# Strand pairing between a minibinder and a pectate lyase

The target was a pectate lyase from Actinomadura.

Target sequence: MKLRRSLTGTALAALALAAPQTTLPRALAKGVVPCHGGTGDARALAKAFRAGGEIHLAKECVYTVKAPAAARAALPRVTRDTGVDGAGSAIQWSGPRALLDIAPDANVTFTDVRLENTSGGAQIAVGKGGHLIIGGGSHFFGLNA

Starting binder: RRRFRLRLVDGVLIVRNISADDSPDDDGAPGDELYLVYDEATDTYTITLSDGTTTEEAVVDLSDPDAEVDLSIPD

Predicted structure:
Amino acid sequence: MKLRRSLTGTALAALALAAPQTTLPRALAKGVVPCHGGTGDARALAKAFRAGGEIHLAKECVYTVKAPAAARAALPRVTRDTGVDGAGSAIQWSGPRALLDIAPDANVTFTDVRLENTSGGAQIAVGKGGHLIIGGGSHFFGLNA
Amino acid sequence: RRRFRLRLVDGVLIVRNISADDSPDDDGAPGDELYLVYDEATDTYTITLSDGTTTEEAVVDLSDPDAEVDLSIPD
């Protein structure tokens, strides 16, 4: 049992690493990953993760990602700082592999997005020095055996 | 009952949701906020998990190659 309890006042908080709130709303108006009738363009999403930077999902959308058999994660390895504004939409994957592999010193933020493994456990790999924030209305879950 | 396991494997921190399969949080409950922040001075990760009301925190020491912690928000 390795549970530790802390008060909310520890706001060293990766909050300080989060982009200013005004950046996220403005970014929603630019470069949205395409969605066609609720079905997200998973290849475009993968391309966006390879490029890094700000990624904006369409509303009311599900992006179901797949990776080549040899890939360690469902999405491309993140080597550049990347922020995702999900606009309440979902990224889904399946199987035993991680959603994402964050390279050393790379930073990833997920905001307002559901991260769902539809048939396996939900996990993300983080290289040394990398940062991960799952916040702002996001969910990260899967099926645990 | 949201529960996460953080485990160091070959220098890589694996973050896994180990919650029970029937988690009720899909029905509009506040989303989890999970923060993993590296501190170079201490060679540690601080992990913060918040449900919007309660915050729990744990530290993973990267000098222990087998470090593992579980983190959850009670009740």

Nothing was measured in the laboratory: every structure and outcome came from a computational prediction.

## The third strand and its neighbors

Trial 1 made E33D+E56R in the binder. E33 lay against target G135, while E56 had no lasting contact. With these edits, predicted binding was essentially untouched, and the starting design remained the incumbent. D33 still reached G135 and R56 stayed clear, so a shorter acid apparently sufficed. Binder G31 also gained a backbone hydrogen bond with target S138.

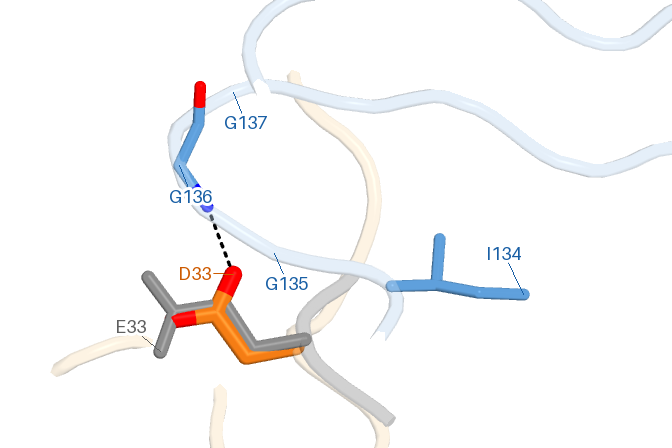
E33D near target I134 to G137, with the old side chain gray, the new one orange and target residues blue. These views use one predicted model apiece and draw its polar contacts as dashes; a bond that most other predictions lack is treated as absent in the text.

Trial 2 combined E33N+L36I. Binder L36 rested on target L132 and paired with its backbone. The computed verdict was worsened binding. I36 kept both contacts and N33 hydrogen-bonded to the backbone of target G136, but the binder moved, and its Y38 and Y45 lost bonds to target H131 and G130. That displacement may have been the cost.

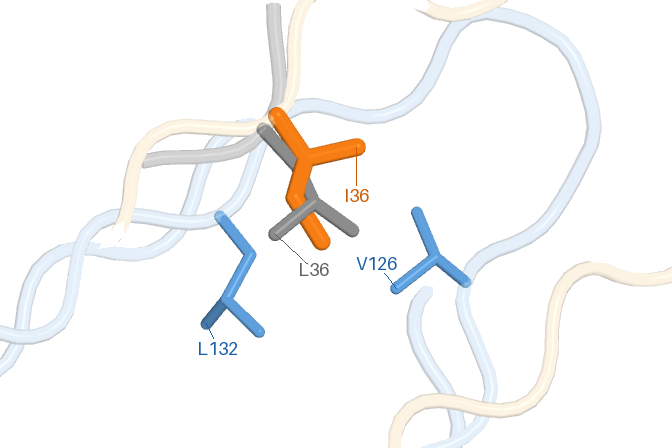
L36I beside target V126 and L132.

Trial 3 introduced Y45K+V59A. Binder Y45 hydrogen-bonded to the backbone of target G127, G129 and G130, whereas V59 made no regular contact. Here, modelled binding worsened greatly, and the complex could not be placed reliably. A flexible lysine may be a poor substitute for tyrosine against this glycine-rich loop, though V59A could also have disturbed the fold.

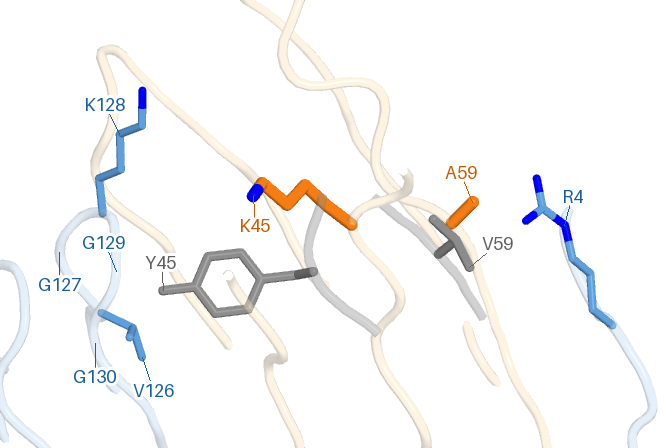
Y45K+V59A laid onto the earlier pose, with target V126 to G130.

Trial 4, E33K+E68K, reversed the charges of the binder's G135 contact and of a residue away from the interface. The variant's predicted affinity sank below the incumbent's. No trustworthy arrangement emerged, leaving the cause uncertain.

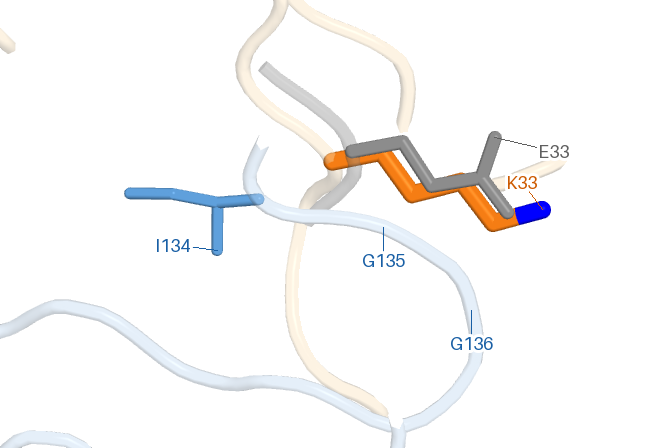
E33K near target I134, G135 and G136.

## The paired strand edges

Trial 5 made V12K+V15Q. Binder V12 leaned on target A125, and V15 paired with the backbone of target I124. The target was predicted to find this a far looser partner, with no dependable docking. Valine favors strands and offers a compact nonpolar surface, so long polar replacements plausibly undermined the pairing.

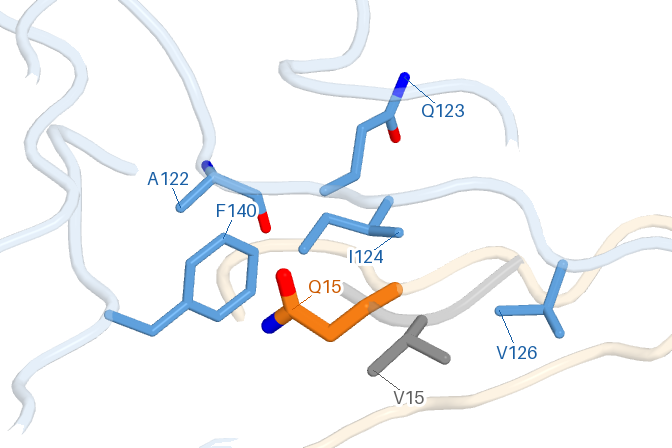
V15Q laid onto the earlier pose, with target A122 to I124, V126 and F140.

Trial 6 joined L13E+D32E. Binder L13 shared a backbone hydrogen bond with target V126, and D32 grazed target I134, G135 and S138. With these edits, binding was probably compromised. E32 behaved as before, but the second strand slipped by a residue: binder V12 now paired with target V126, and binder I14 with target I124. A charge at position 13 may have disfavored the original register.

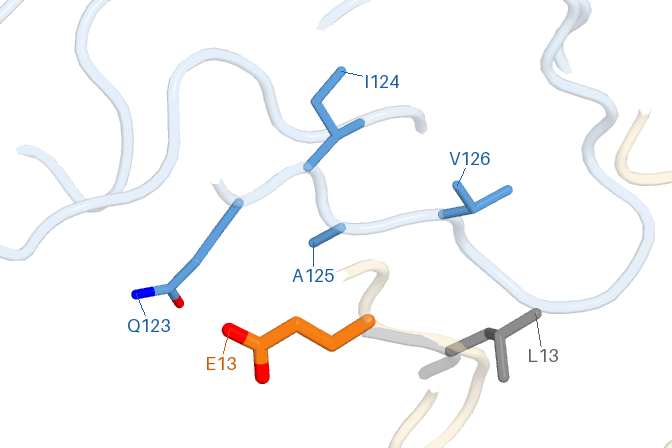
L13E beside target Q123 to V126.

Trial 7 tested I18A+L34N. Binder I18 brushed target N144, while L34 met target I134 through both backbone and side chain. The predicted verdict was much worse binding, and the model found no convincing placement. Losing the hydrophobic partner of I134 was a plausible cause, although I18A was not tested separately.

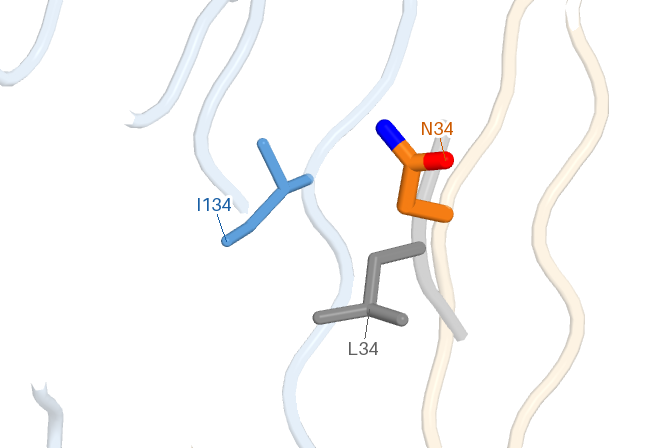
L34N beside target I134.

## The flanking loops

Trial 8 made P30T+A58E, at binder positions that had no consistent contact with the target. Computed binding held. Neither replacement engaged the target, which probably explained the tolerance.

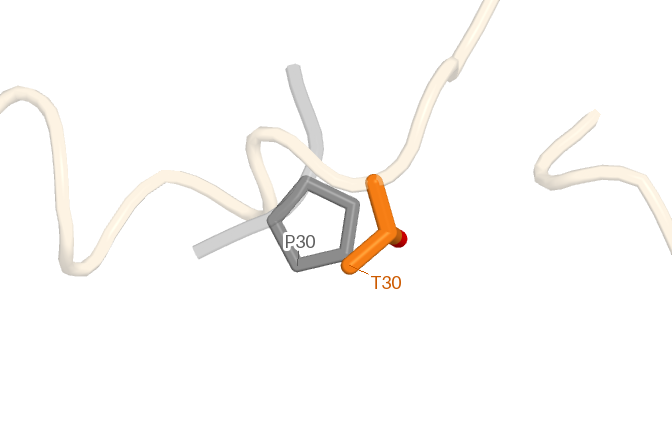
P30T, with no target residue close enough to be drawn.

Trial 9 introduced S19P+D70E. The backbone of binder S19 hydrogen-bonded to target N144, and D70 lay off the interface. Predicted affinity stayed level with the incumbent's. Proline, which has no amide hydrogen, rested instead on target F141, L143 and N144. As the binder resettled, its N17 lost a bond to target F140 and its E33 gained one to target G136, so gains and losses may have cancelled.

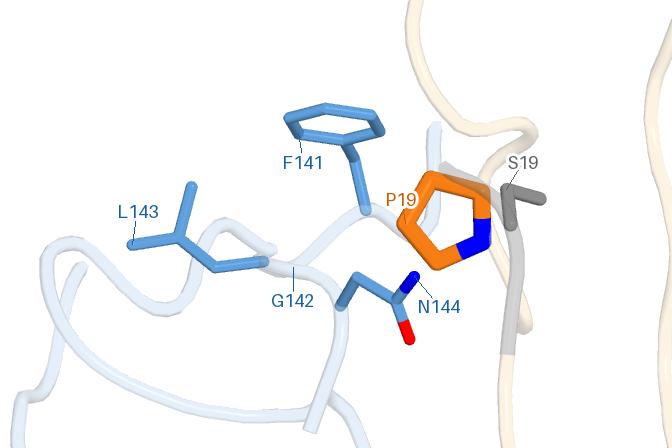
S19P beside target F141 to N144.

Trial 10 combined V37D+Y38H. Binder V37 touched target H131, while Y38 covered target K128 and G129 and bonded to H131 through its backbone. The target was expected to find this a looser partner. D37 gained a hydrogen bond to H131, but H38 lacked the backbone bond, and the binder shifted, parting its F4 from target F140. The new polar contact apparently did not repay these losses.

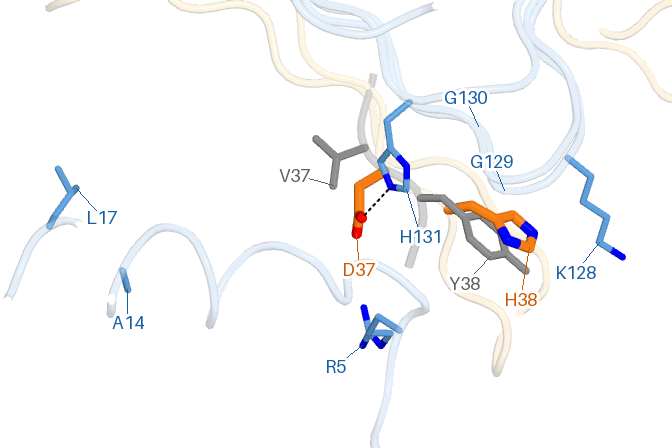
V37D+Y38H near target K128 to H131.

Trial 11 made G11D+P30A. Binder G11 only skimmed target K128, and P30 stood clear. With these edits, predicted binding improved greatly, and the variant became the incumbent, carrying both forward. D11 lightly touched target V126, G127 and K128, and A30 grazed target H139. Attraction between aspartate and K128, or a more relaxed loop without proline, might have helped, but such faint contacts did not explain so large a gain.

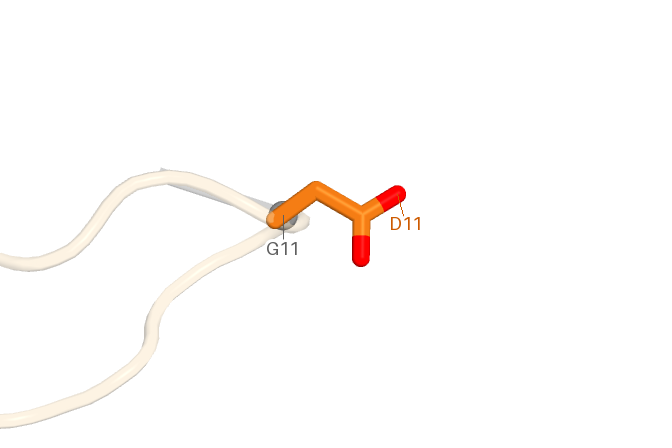
G11D, with no target residue close enough to be drawn.

## Side chains across the sheet

Trial 12 tested R2Y+Y35G. Binder R2 brushed target H139, and Y35 lay on target I133. The computed verdict was worsened binding. Y2 merely skimmed target H139 to F141, and G35 hardly met I133. Binder L36 also lost its side-chain contact with target L132, and binder N17 its bond to target N144. Glycine probably both uncovered I133 and loosened the strand.

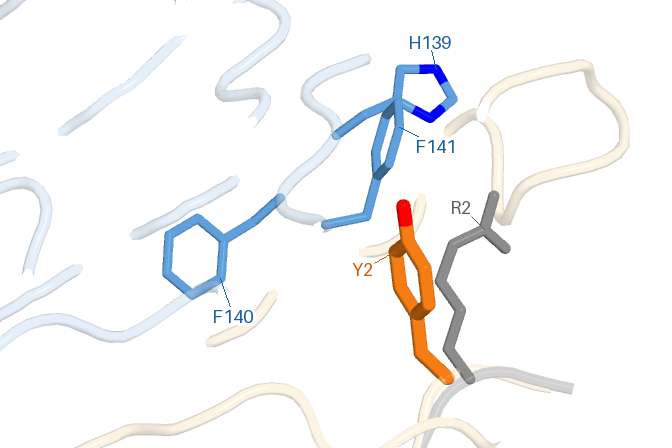
R2Y near target H139, F140 and F141.

Trial 13 introduced P24S+Y38Q. Binder P24 grazed target F141, and Y38 sat at the target's K128 loop. Here, modelled binding worsened sharply, without a credible bound arrangement. Together with trial 10, this suggested that the loop preferred tyrosine's broad ring, though both trials carried a second edit.

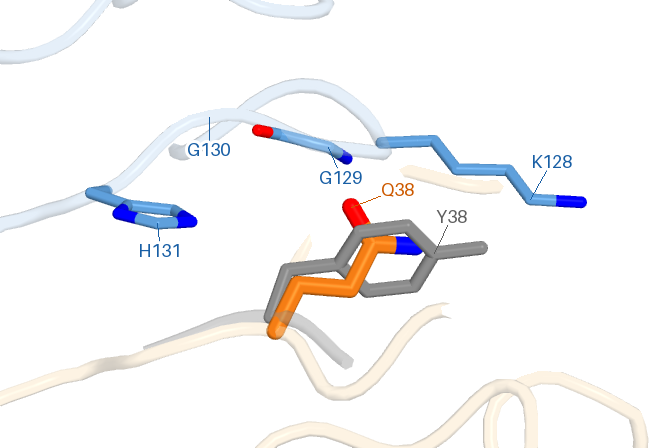
Y38Q laid onto the earlier pose, with target K128 to H131.

Trial 14 made F4I+L34W. Binder F4 now only brushed target F140, while L34 still met target I134. Predicted affinity fell far below the incumbent's. I4 lost touch with the target, yet W34 kept the pairing and reached F140 as well. The contacts did not account for the drop; the bulky indole or the loss of F4's ring may have strained the binder's core.

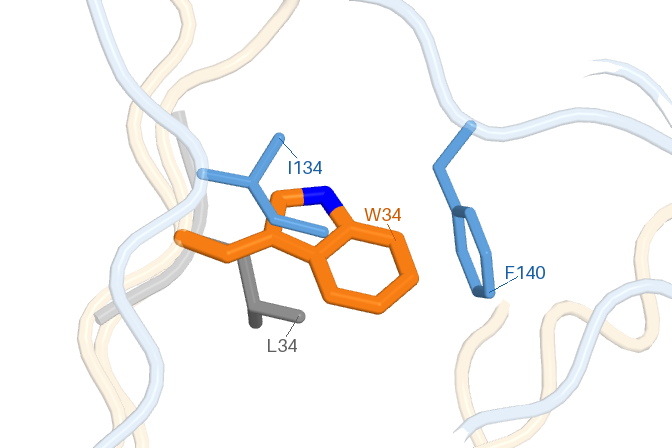
L34W beside target I134 and F140.

Trial 15 combined R16W+P24L. Binder R16 lay along target Q123, and P24 near target F141. The target was predicted to find this an essentially unchanged partner. W16 stayed against Q123 and hydrogen-bonded to it, and L24 reached target L143. Position 16 evidently did not require a positive charge.

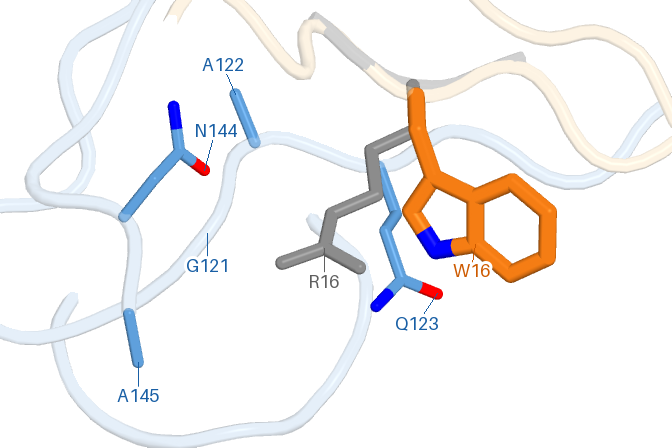
R16W near target G121 to Q123, N144 and A145.

## The third strand and its borders

Trial 16 tested G28A+E33K. Binder G28 had no lasting contact, while E33 in this incumbent touched target G135 and bonded to the backbone of G136. With these edits, binding was probably compromised. K33 lay against both glycines without that bond, although binder A28 and P24 gained contacts with target H139. Since trial 4 also placed lysine here, a positive charge seemed poorly suited to position 33.

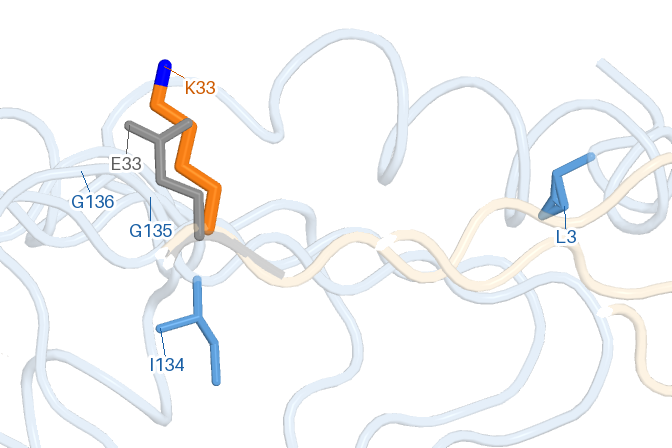
E33K near target L3 and I134 to G136.

Trial 17 made A30L+D32N. Binder A30 grazed target H139, and D32 grazed target I134 and S138. The predicted verdict was steady binding. L30 lost touch with the target, and N32 remained peripheral. Alanine thus seemed dispensable at position 30, hinting, without proof, that G11D mattered more in trial 11.

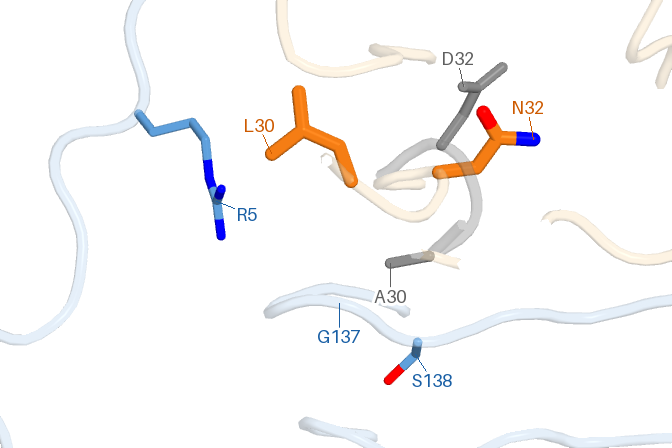
A30L+D32N near target R5, G137 and S138.

Trial 18 introduced R16H+V37N, at the binder's contacts with target Q123 and H131. Computed binding worsened. Both contacts survived and H16 added a hydrogen bond to target N144, so the interface offered no clear reason. Asparagine, like aspartate in trial 10, forms strands less readily than valine, which may have counted at position 37.

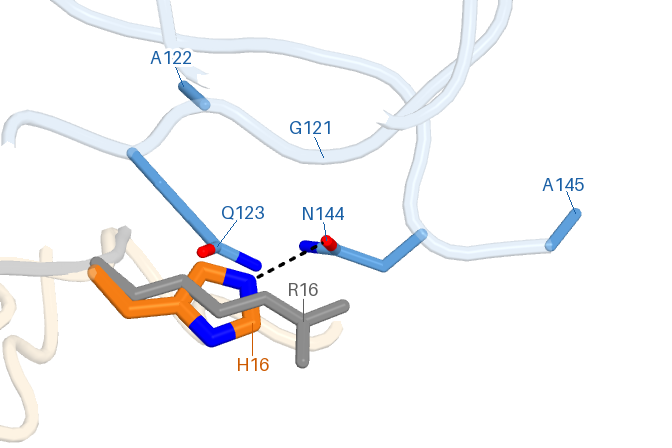
R16H near target G121 to Q123, N144 and A145.

Trial 19 combined E33N+L36V. Binder E33 met target G135 and G136, and L36 touched target V126 and L132. Predicted affinity rose above the incumbent's, and both edits were kept. N33 retained only G135, and V36 only L132, backbone pairing included. Binder V15 newly reached target L132, while binder Y45 drew away from target G130. The smaller valine may have allowed a closer fit. Trial 2 had paired E33N with isoleucine, but on a different incumbent, so neither edit could be credited alone.

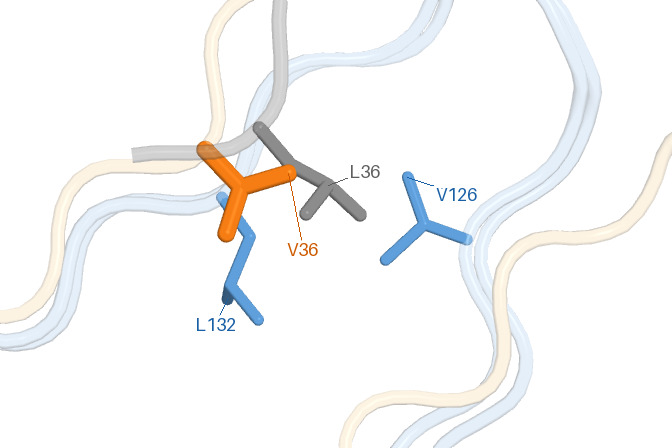
L36V beside target V126 and L132.

## What the target wants from a binder

The best design carried G11D+P30A+E33N+L36V. It was predicted to bind far better than the starting design, with a confidently modelled interface.

Final binder: RRRFRLRLVDDVLIVRNISADDSPDDDGAAGDNLYVVYDEATDTYTITLSDGTTTEEAVVDLSDPDAEVDLSIPD

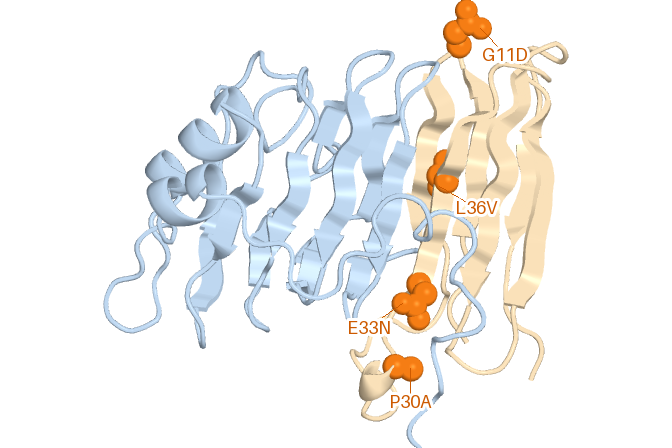
The final complex, with the target pale blue, the binder pale orange and the changed side chains as orange spheres.

The predictions favored backbone pairing along two target strands: binder positions 13, 15 and 17 with target V126, I124 and A122, and binder positions 34 and 36 with target I134 and L132. They favored nonpolar side chains at binder positions 12 to 15, leucine at 34, a ring at 35 over target I133, and compact valines at 36 and 37.

At the target's G127 to G130 loop, the favored designs kept binder Y38 and Y45, a salt bridge from binder D43 to target K128, and binder D11 nearby. Binder N17 held target F140, F141 and N144. Position 33 accepted an acid or, in the final setting, asparagine, while positions 19, 30 and 32 appeared tolerant.

With the caution that edits always came in pairs, the predictions argued against polar replacements for the strands' nonpolar residues, glycine at 35, tryptophan at 34, lysine at 33, and loss of either loop-facing tyrosine. Added hydrogen bonds were no guarantee of better predicted binding.